A lone arginine stands among the aspartates and glutamates of a mostly helical site on the target, a phage-like protein. The binder facing it is an antibody Fv, made of heavy and light variable domains.

Target sequence: MEIKLDGKTYRTKKIKAAYVREAFELIEYVGERVDLEKLDRMIDFVVQLYDEQFTAEDVYNGLEADALYPTLFGAIIGLTNGITEKLESKNVQPEAAPKS

Starting design: VH: QITLKESGPTLVKPTQTLTLTCTVSGFSITFERINWIRQPPGKALEWLGVIKPADDTKYNAAFMSRLTITKDNSKNQVVLTMNNMDPVDTATYYCARIFLGYTSRGFDYWGQGTLVTVSS VL: DIQMTQSPSSLSASVGDRVTITCKASQDISHKLAWYQQKPGKAPKLLIYDASSRHTGVPDRFSGSGYGTDFTFTISSLQPEDIATYFCQQLKSYPYTFGQGTKLEIK

Structure prediction before any mutation:
């Protein structure tokens, strides 16, 4: 997956499966109501997911205010959705036909 | 109430392996960066290493060959293992959280420290 | 590795005095410096982060400044409870490194 900060694009390298489990736990921790502490945890998780190619300061400086939470949540939920989609494909459609 | 607590104190003979457990309460270590830092008597603090989400680790190169940090998220515990102990490794050992977010940056929570003595 | 050099090593001052401690990095660390207070037998306590920002609950008399390689920590009016060792720490890169500390005593 990738993230764009201040016009520069970063890509994840090899993502360990353990990050998927921790993404599920982080989603539960954050819940529906975010505060500054939860937001900082989300930023730190994303920084770690990208192997510290950028810092938390780069995230705050590289995203517009209204894009901050959606971008972080999108990255975290993207890990969990990838697993869900693979499990659904394996259970329902043994053909190698991708969804569109 | 947030606490980190190192096991010990510990007396170790030269060449033996040190094992310290940091037990955390008040927050989950799952998403945190938990560090081991030591302070030899009367000397500066030395950063040993950190364990991060997904068990990713970074170690100080000076200790890397004999240092392992692991964690168990379900027990909220972080474990330091350091092989081939020497009398120069005598120090107070701390586990500490580093926070590197936007709102604060630094080692904001420390354990009380545990004395490790390596006697010849 | 980034070396952190603190001065002075020890300092004696009276209650109400302004106290100044300096920290020098061996290479540019921008604003990525923290200051800690450590009382005897206790774990360090974070006072200042990003060279000049006070951590939550830290009294106004503690302040920091600097950028790049030269940093200053100031206590504007020394209090009796400020007896401690103070040290800086860089957060620019691994391994994180600490200054050797400044022992502050009251005359």
């Amino acid at each position: 997956m990738e993230i764009k900060l201040d016009g520069k694009t970063y890509r994840t390298k090899k993502i360990k499966a353990a990050y998927v489990r921790e993404a599920f736990e982080l989603i539960e921790y954050v819940g529906e109501r975010v505060d500054l502490e939860k937001l900082d945890r989300m930023i730190d998780f994303v920084v770690q997911l990208y192997d510290e190619q950028f810092t938390a300061e780069d995230v705050y400086n590289g995203l517009e205010a209204d894009a901050l939470y959606p971008t972080l949540f999108g990255a975290i939920i993207g890990l969990t959705n990838g697993i869900t989609e693979k499990l659904e494909s394996k259970n329902v459609q043994p053909e190698a036909a991708p969804k569109s | 109430q947030i606490t980190l607590k190192e096991s010990g104190p510990t007396l170790v003979k030269p060449t033996q392996t040190l094992t310290l457990t940091c037990t955390v309460s008040g927050f989950s270590i799952t998403f945190e960066r938990i560090n081991w830092i030591r302070q030899p008597p009367g000397k500066a603090l030395e950063w040993l290493g950190v364990i991060k989400p997904a068990d990713d680790t970074k170690y100080n190169a000076a200790f890397m060959s004999r240092l392992t940090i692991t964690k168990d998220n379900s027990k909220n515990q972080v474990v330091l293992t350091m092989n081939n102990m020497d009398p120069v490794d005598t120090a107070t050992y701390y586990c500490a959280r580093i926070f590197l977010g936007y709102t604060s940056r630094g080692f904001d929570y420390w354990g009380q420290g545990t004395l490790v003595t390596v006697s010849s | 590795d980034i070396q952190m050099t603190q001065s002075p090593s020890s300092l004696s001052a009276s209650v109400g005095d302004r106290v100044t401690i300096t920290c020098k990095a061996s290479q540019d660390i921008s604003h990525k410096l923290a200051w800690y207070q450590q009382k005897p037998g206790k774990a360090p306590k974070l006072l200042i982060y990003d060279a000049s920002s006070r951590h939550t609950g830290v009294p106004d008399r503690f302040s920091g400044s600097g950028y790049g390689t030269d940093f200053t920590f100031t206590i504007s009016s020394l209090q009796p409870e400020d007896i401690a060792t103070y040290f800086c720490q860089q957060l620019k890169s691994y391994p994180y490194t600490f200054g050797q500390g400044t022992k502050l005593e009251i005359k």

Binder residues carry the prefix H: or L: and are numbered sequentially along each chain; target residues have no prefix. All structures and changes in binding here are predictions, and none has been measured.

The target's arginine, Arg41, starts in a salt bridge with H:Glu32, while H:Arg33 and H:Lys52 pair with acidic residues of the site. Each trial mutates the best design so far, and its mutations are kept only if the variant ranks higher.

## Trial 1: H:Phe31 and H:Tyr102

The first variant has serine in place of H:Phe31 and histidine in place of H:Tyr102. The phenylalanine lies against Glu25, Leu26 and Tyr29; the tyrosine rests on Tyr60 and makes a backbone hydrogen bond with Asp40.

Predicted binding is greatly reduced, and the complex cannot be modelled reliably. Lost aromatic packing is a plausible cause, though either mutation could be responsible.

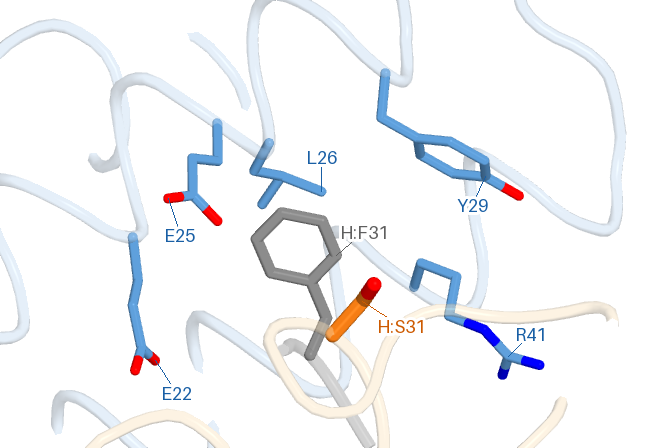
Serine (orange) in place of H:Phe31 (gray), with the target's Glu22, Glu25, Leu26, Tyr29 and Arg41 in blue. Throughout, dashed lines are the polar contacts of just the one model drawn; the text goes by what most predictions agree on, which may be fewer bonds.

## Trial 2: H:Arg33 and H:Asp56

This trial puts proline in place of H:Arg33 and tyrosine in place of H:Asp56. The arginine forms salt bridges with Asp44 and Glu52, while the aspartate pairs with Lys16 and hydrogen-bonds to Tyr19.

The variant ranks far lower, with no dependable binding geometry. Removing complementary charges probably hurts, and proline may also distort its loop, but these effects cannot be separated.

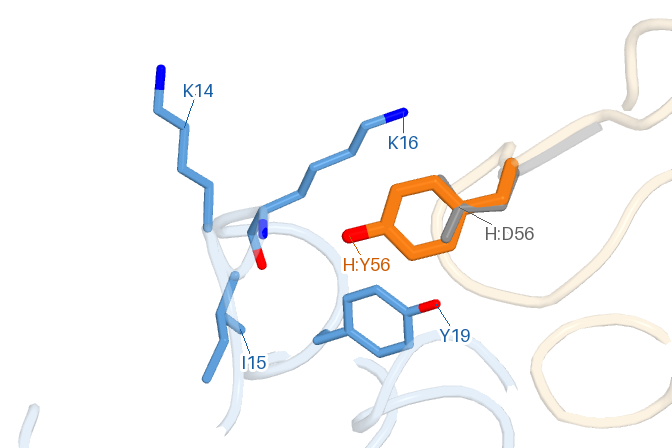
Tyrosine in place of H:Asp56, overlaid on the earlier pose beside Lys14, Ile15, Lys16 and Tyr19.

## Trial 3: Glutamine at H:97

H:Arg97 sits close to Arg41, bringing like charges together. Glutamine in place of H:Arg97 removes the binder's charge there while keeping a polar side chain.

Predicted binding is sharply reduced, and the binder's placement becomes uncertain. The target contacts do not explain this; the arginine may help support the third heavy-chain loop, CDR-H3.

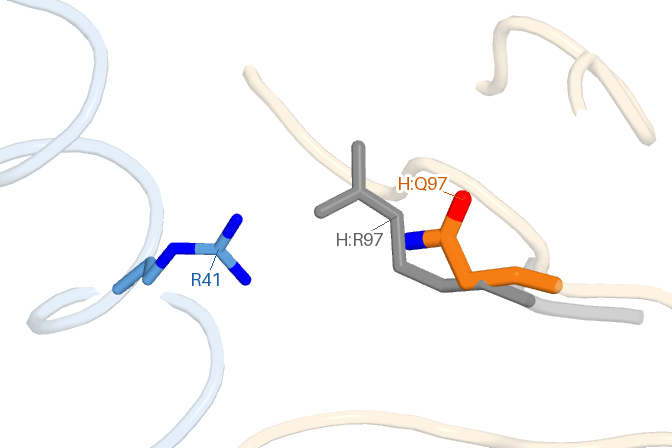
Glutamine in place of H:Arg97, near Arg41.

## Trial 4: Asparagine at H:101

Asparagine in place of H:Gly101 adds a polar side chain where CDR-H3 only grazes Asp40 and Ala56.

This design ranks far below the starting one and yields no trustworthy pose. The loop may need a backbone conformation that favors glycine, or there may be little room for a side chain.

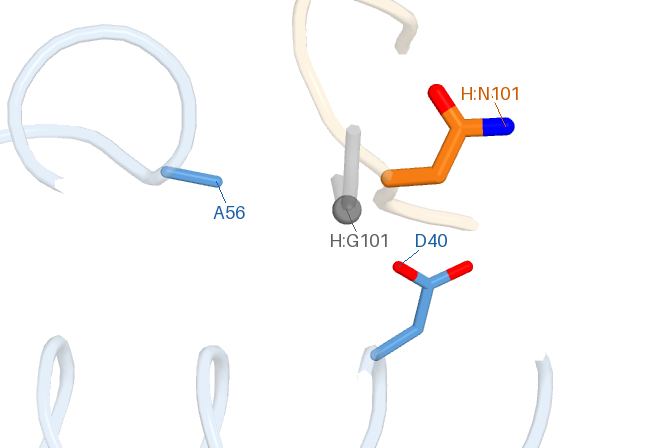
Asparagine in place of H:Gly101, with Asp40 and Ala56.

## Trial 5: Histidine at H:52

Next comes histidine in place of H:Lys52, a CDR-H2 residue that leans on Gln48, hydrogen-bonds to it and forms a salt bridge with Glu52.

Predicted binding is essentially unchanged, so the lysine stays. Histidine retains only the packing against Gln48. Elsewhere, H:Tyr102 and H:Thr103 lose their hydrogen bonds to Asp40, while salt bridges appear from H:Lys58 to Asp51 and from L:Lys32 to Glu57. The gains may offset the losses.

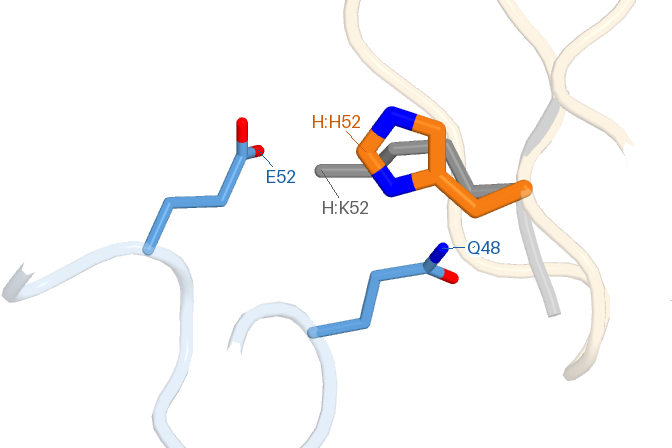
Histidine in place of H:Lys52, with Gln48 and Glu52.

## Trial 6: Leucine at H:101

Leucine in place of H:Gly101 brings a hydrophobic side chain to the glycine's glancing contact with Asp40 and Ala56.

The variant ranks far lower, and no reliable complex emerges. Since polar asparagine fares similarly, size or backbone geometry seems to matter more than polarity.

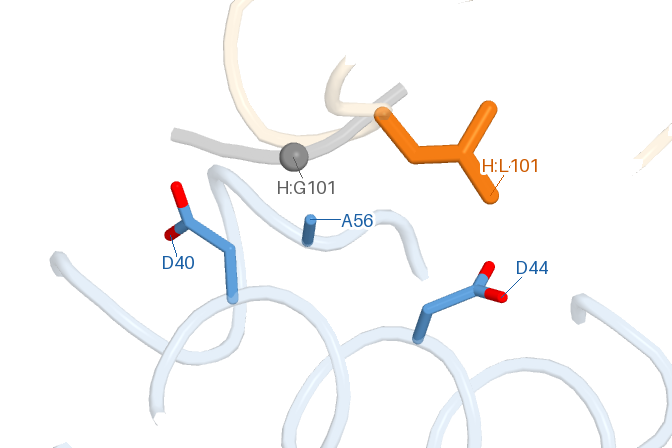
Leucine in place of H:Gly101, with Asp40, Asp44 and Ala56.

## Trial 7: Tryptophan at H:97

With tryptophan in place of H:Arg97, a large neutral ring replaces the positive charge near Arg41.

Predicted binding is greatly reduced, leaving the interface poorly defined. Neither glutamine nor tryptophan can stand in for arginine, suggesting that its structural role outweighs any repulsion.

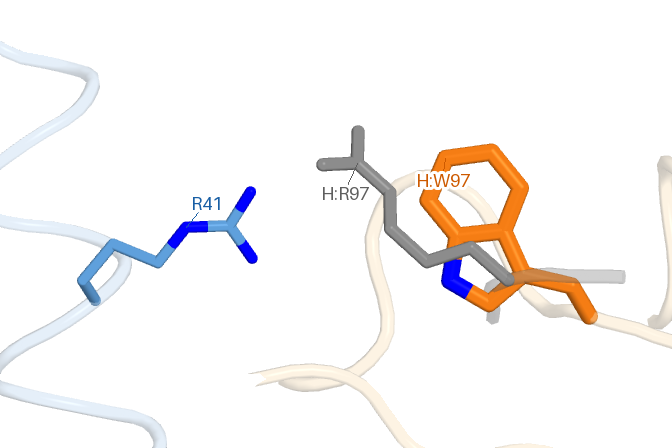
Tryptophan in place of H:Arg97, near Arg41.

## Trial 8: Arginine at H:100

H:Leu100, in CDR-H3, makes only faint contact with Ala56. Arginine in place of H:Leu100 offers a positive charge to the largely acidic site.

The design ranks far lower and cannot be placed on the target with confidence. A long, charged side chain may fit this spot poorly, whatever the overall charge of the surface.

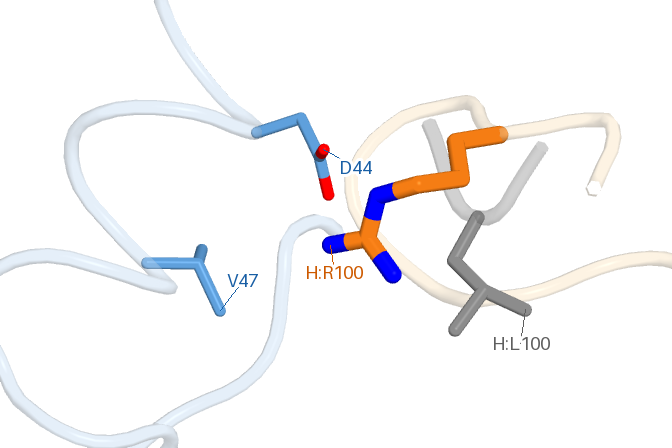
Arginine in place of H:Leu100, overlaid on the earlier pose beside Asp44 and Val47.

## Trial 9: Tyrosine at H:101

Tyrosine in place of H:Gly101 introduces an aromatic ring where the glycine brushes Asp40 and Ala56.

Once more, predicted binding is greatly reduced and the pose is uncertain. Polar, aliphatic and aromatic replacements all behave alike, which points to a need for glycine's small size or flexibility.

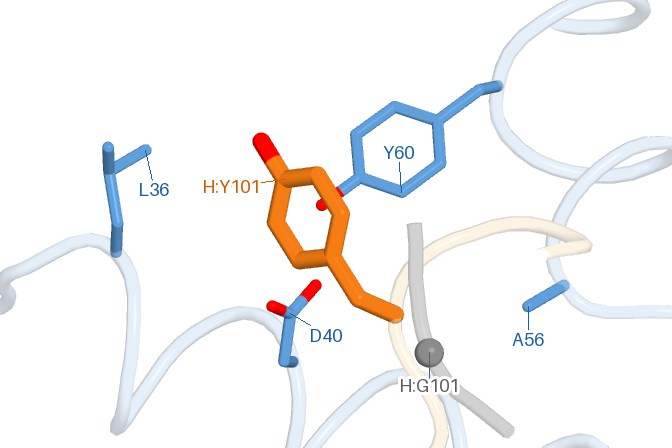
Tyrosine in place of H:Gly101, overlaid on the earlier pose with Leu36, Asp40, Ala56 and Tyr60.

## Trial 10: Isoleucine at H:100

Isoleucine in place of H:Leu100 keeps the size of the residue that skims Ala56, but moves its branch point nearer the backbone.

Predicted binding is greatly improved, and this becomes the best design so far. H:Ile100 nestles against Asp40, Arg41 and Asp44. H:Pro53 gains a backbone hydrogen bond with Gln48, and H:Ala54 settles against Glu22. The salt bridge from H:Asp56 to Lys16 is lost, as is the packing of H:Arg33 against Gln48 and of H:Phe99 against Asp40. Even charged residues offer nonpolar carbon surface, and isoleucine's shape probably fits this stretch of helix better.

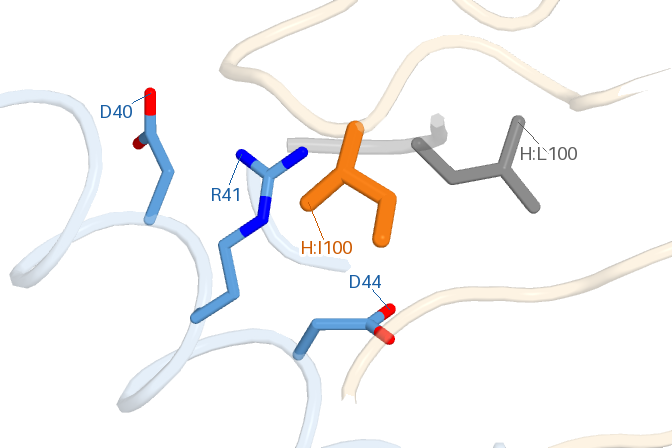
Isoleucine in place of H:Leu100, with Asp40, Arg41 and Asp44.

## Trial 11: Tyrosine at H:105

With H:Ile100 carried forward, this trial puts tyrosine in place of H:Arg105, a CDR-H3 residue with no persistent target contact.

The variant ranks lower. The tyrosine just reaches Ala56, H:Asp56 regains its bridge to Lys16, and the backbones of H:Tyr102 and Glu57 form a hydrogen bond. However, H:Ile100 loses its packing against Asp40 and Arg41, and H:Pro53 its bond to Gln48. H:Arg105 may therefore act indirectly, by positioning the loop.

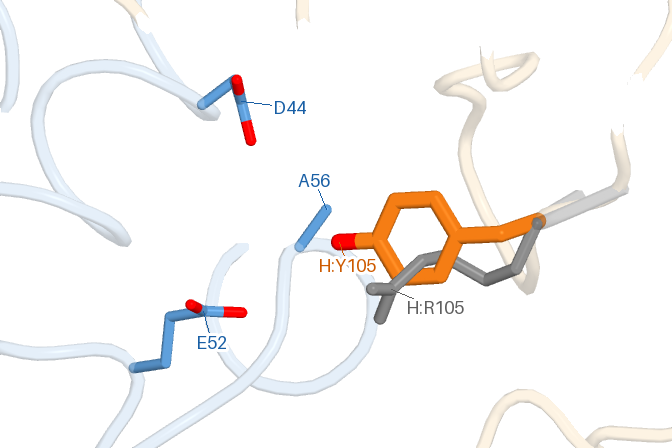
Tyrosine in place of H:Arg105, with Asp44, Glu52 and Ala56.

## Trial 12: Threonine at H:53

The mutation is threonine in place of H:Pro53, which sits against Glu22 and Gln48 and has a backbone hydrogen bond with the latter.

Predicted binding is greatly reduced. The binder adopts a different pose, in which the threonine hydrogen-bonds to Asp51. Its branching next to the backbone may be hard to accommodate in the previous arrangement.

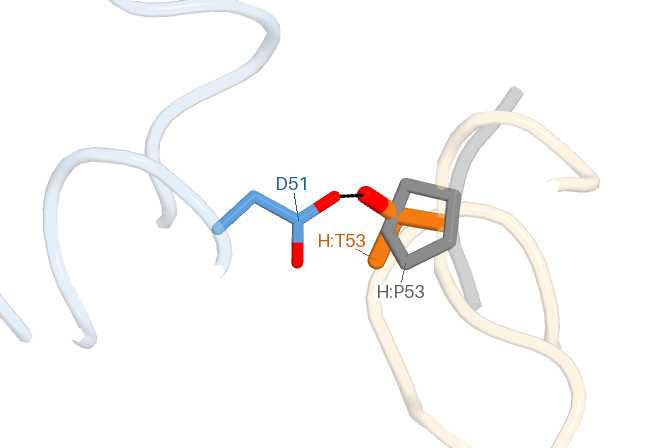
Threonine in place of H:Pro53, near Asp51, with the old binder overlaid on the variant's pose.

## Trial 13: H:Arg105 and L:Lys32

Tyrosine in place of H:Arg105 is now combined with arginine in place of L:Lys32. H:Arg105 has no lasting target contact, and the lysine, in CDR-L1, lightly contacts Thr55 and Glu57.

The pair ranks far lower than the best design so far. L:Arg32 lies against Thr55, hydrogen-bonds to it and forms a salt bridge with Glu57, while H:Tyr105 only grazes Thr55 and Ala56. Despite further gains elsewhere, H:Ile100 again loses its packing against Asp40 and Arg41. That loss may contribute, but the contacts do not explain why the drop exceeds that with H:Tyr105 alone.

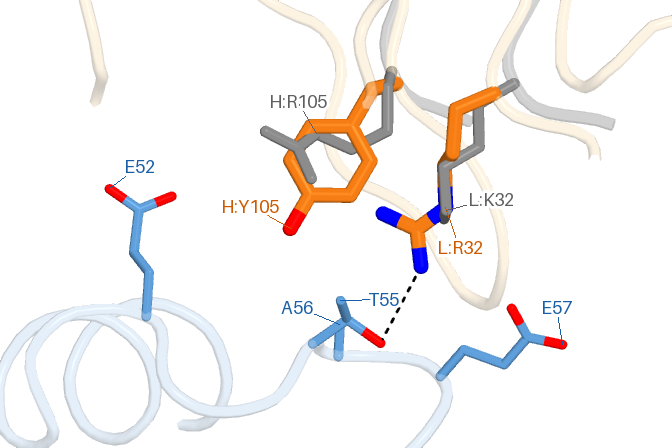
Arginine in place of L:Lys32 and tyrosine in place of H:Arg105, with Glu52, Thr55, Ala56 and Glu57.

## Trial 14: H:Tyr102 and L:Tyr94

This variant carries proline in place of H:Tyr102 and lysine in place of L:Tyr94. In the best design so far, H:Tyr102 rests against Glu57 and Tyr60 and hydrogen-bonds to Asn61; L:Tyr94 touches and hydrogen-bonds to Glu52.

Predicted binding is sharply reduced, with no credible pose. Losing either ring could be costly, and proline may also bend CDR-H3 unfavorably.

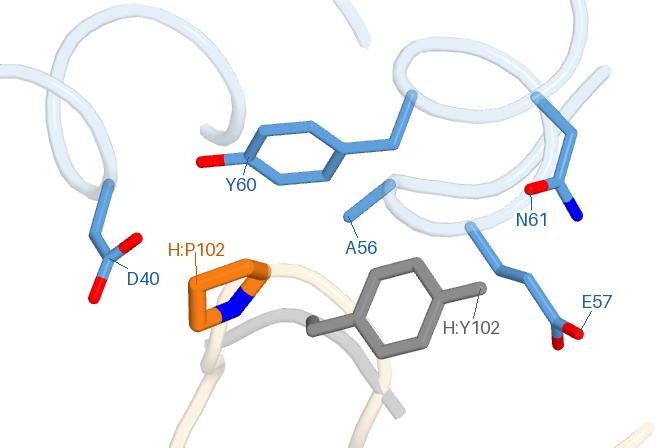
Proline in place of H:Tyr102, with Asp40, Ala56, Glu57, Tyr60 and Asn61.

## Trial 15: H:Pro53 and L:Lys32

Asparagine in place of H:Pro53 accompanies arginine in place of L:Lys32. The proline contacts Glu22 and Gln48, whereas the lysine scarcely reaches Thr55 and Glu57.

Predicted binding is improved, and both mutations join H:Ile100 in the best design so far. H:Asn53 keeps the proline's contacts, including the backbone hydrogen bond with Gln48, and also reaches Phe45. L:Arg32 again engages Thr55 and bridges to Glu57. H:Arg33 regains its packing against Gln48 and the backbones of H:Tyr102 and Glu57 bond, though H:Ala54 loses its packing against Glu22. Both new side chains plausibly extend the interface, but neither is tested alone, and the same L:Arg32 contacts appear in a far lower-ranking design in trial 13.

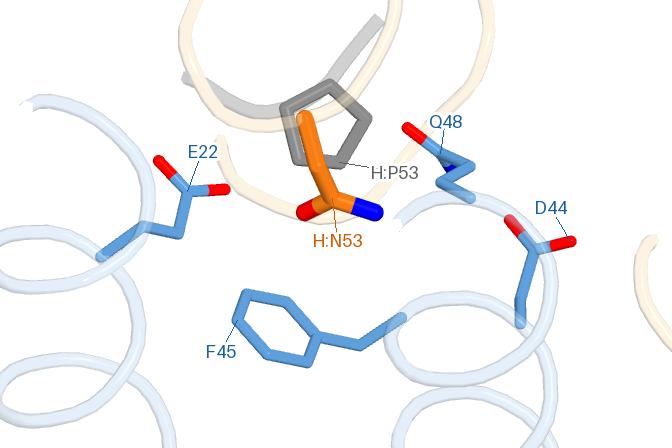
Asparagine in place of H:Pro53, with Glu22, Asp44, Phe45 and Gln48.

## Trial 16: H:Asn53 and H:Tyr102

Here the mutations are glutamate in place of H:Asn53 and isoleucine in place of H:Tyr102. The asparagine meets Glu22, Phe45 and Gln48; the tyrosine lies along Glu57, Tyr60 and Asn61, with hydrogen bonds to Asn61 and the Glu57 backbone.

The variant ranks far lower and has no reliable pose. Glutamate may be repelled by Glu22, and isoleucine lacks tyrosine's ring and hydroxyl; either could account for the drop.

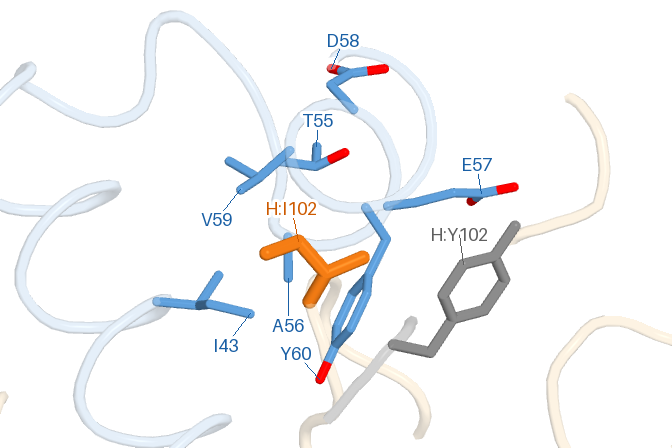
Isoleucine in place of H:Tyr102, overlaid on the earlier pose with Ile43 and the stretch from Thr55 to Tyr60.

## The resulting design

The best design overall comes from trial 15 and ranks far higher than the start in predicted binding. It has isoleucine in place of H:Leu100, asparagine in place of H:Pro53 and arginine in place of L:Lys32, and its interface is modelled with confidence.

Final design: VH: QITLKESGPTLVKPTQTLTLTCTVSGFSITFERINWIRQPPGKALEWLGVIKNADDTKYNAAFMSRLTITKDNSKNQVVLTMNNMDPVDTATYYCARIFIGYTSRGFDYWGQGTLVTVSS VL: DIQMTQSPSSLSASVGDRVTITCKASQDISHRLAWYQQKPGKAPKLLIYDASSRHTGVPDRFSGSGYGTDFTFTISSLQPEDIATYFCQQLKSYPYTFGQGTKLEIK

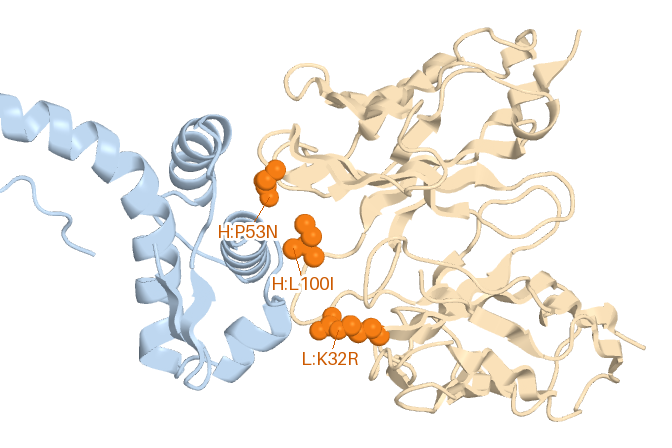
The whole final complex, with the target pale blue, the binder pale orange and the side chains that differ from the start as orange spheres.

The predictions favor a binder that combines matched charges with close packing. H:Glu32 pairs with Arg41, while positive side chains meet the acids: H:Arg33 at Asp44 and Glu52, H:Lys52 at Glu52 (though histidine serves about as well at this position) and L:Arg32 at Glu57. The clearest gain comes from isoleucine at H:100, fitted against Asp40, Arg41 and Asp44.

Aromatic residues carry much of the remaining interface, with H:Phe31 against Leu26 and Tyr29, H:Tyr102 along Glu57, Tyr60 and Asn61, and L:Tyr94 at Glu52. A compact, neutral asparagine at H:53, beside Phe45 and Gln48, is favored in combination with L:Arg32.

The predictions also favor keeping glycine at H:101 and the arginines at H:97 and H:105, although their target contacts look unpromising. They disfavor arginine at H:100, threonine at H:53, and the paired mutations that remove interface rings or salt bridges.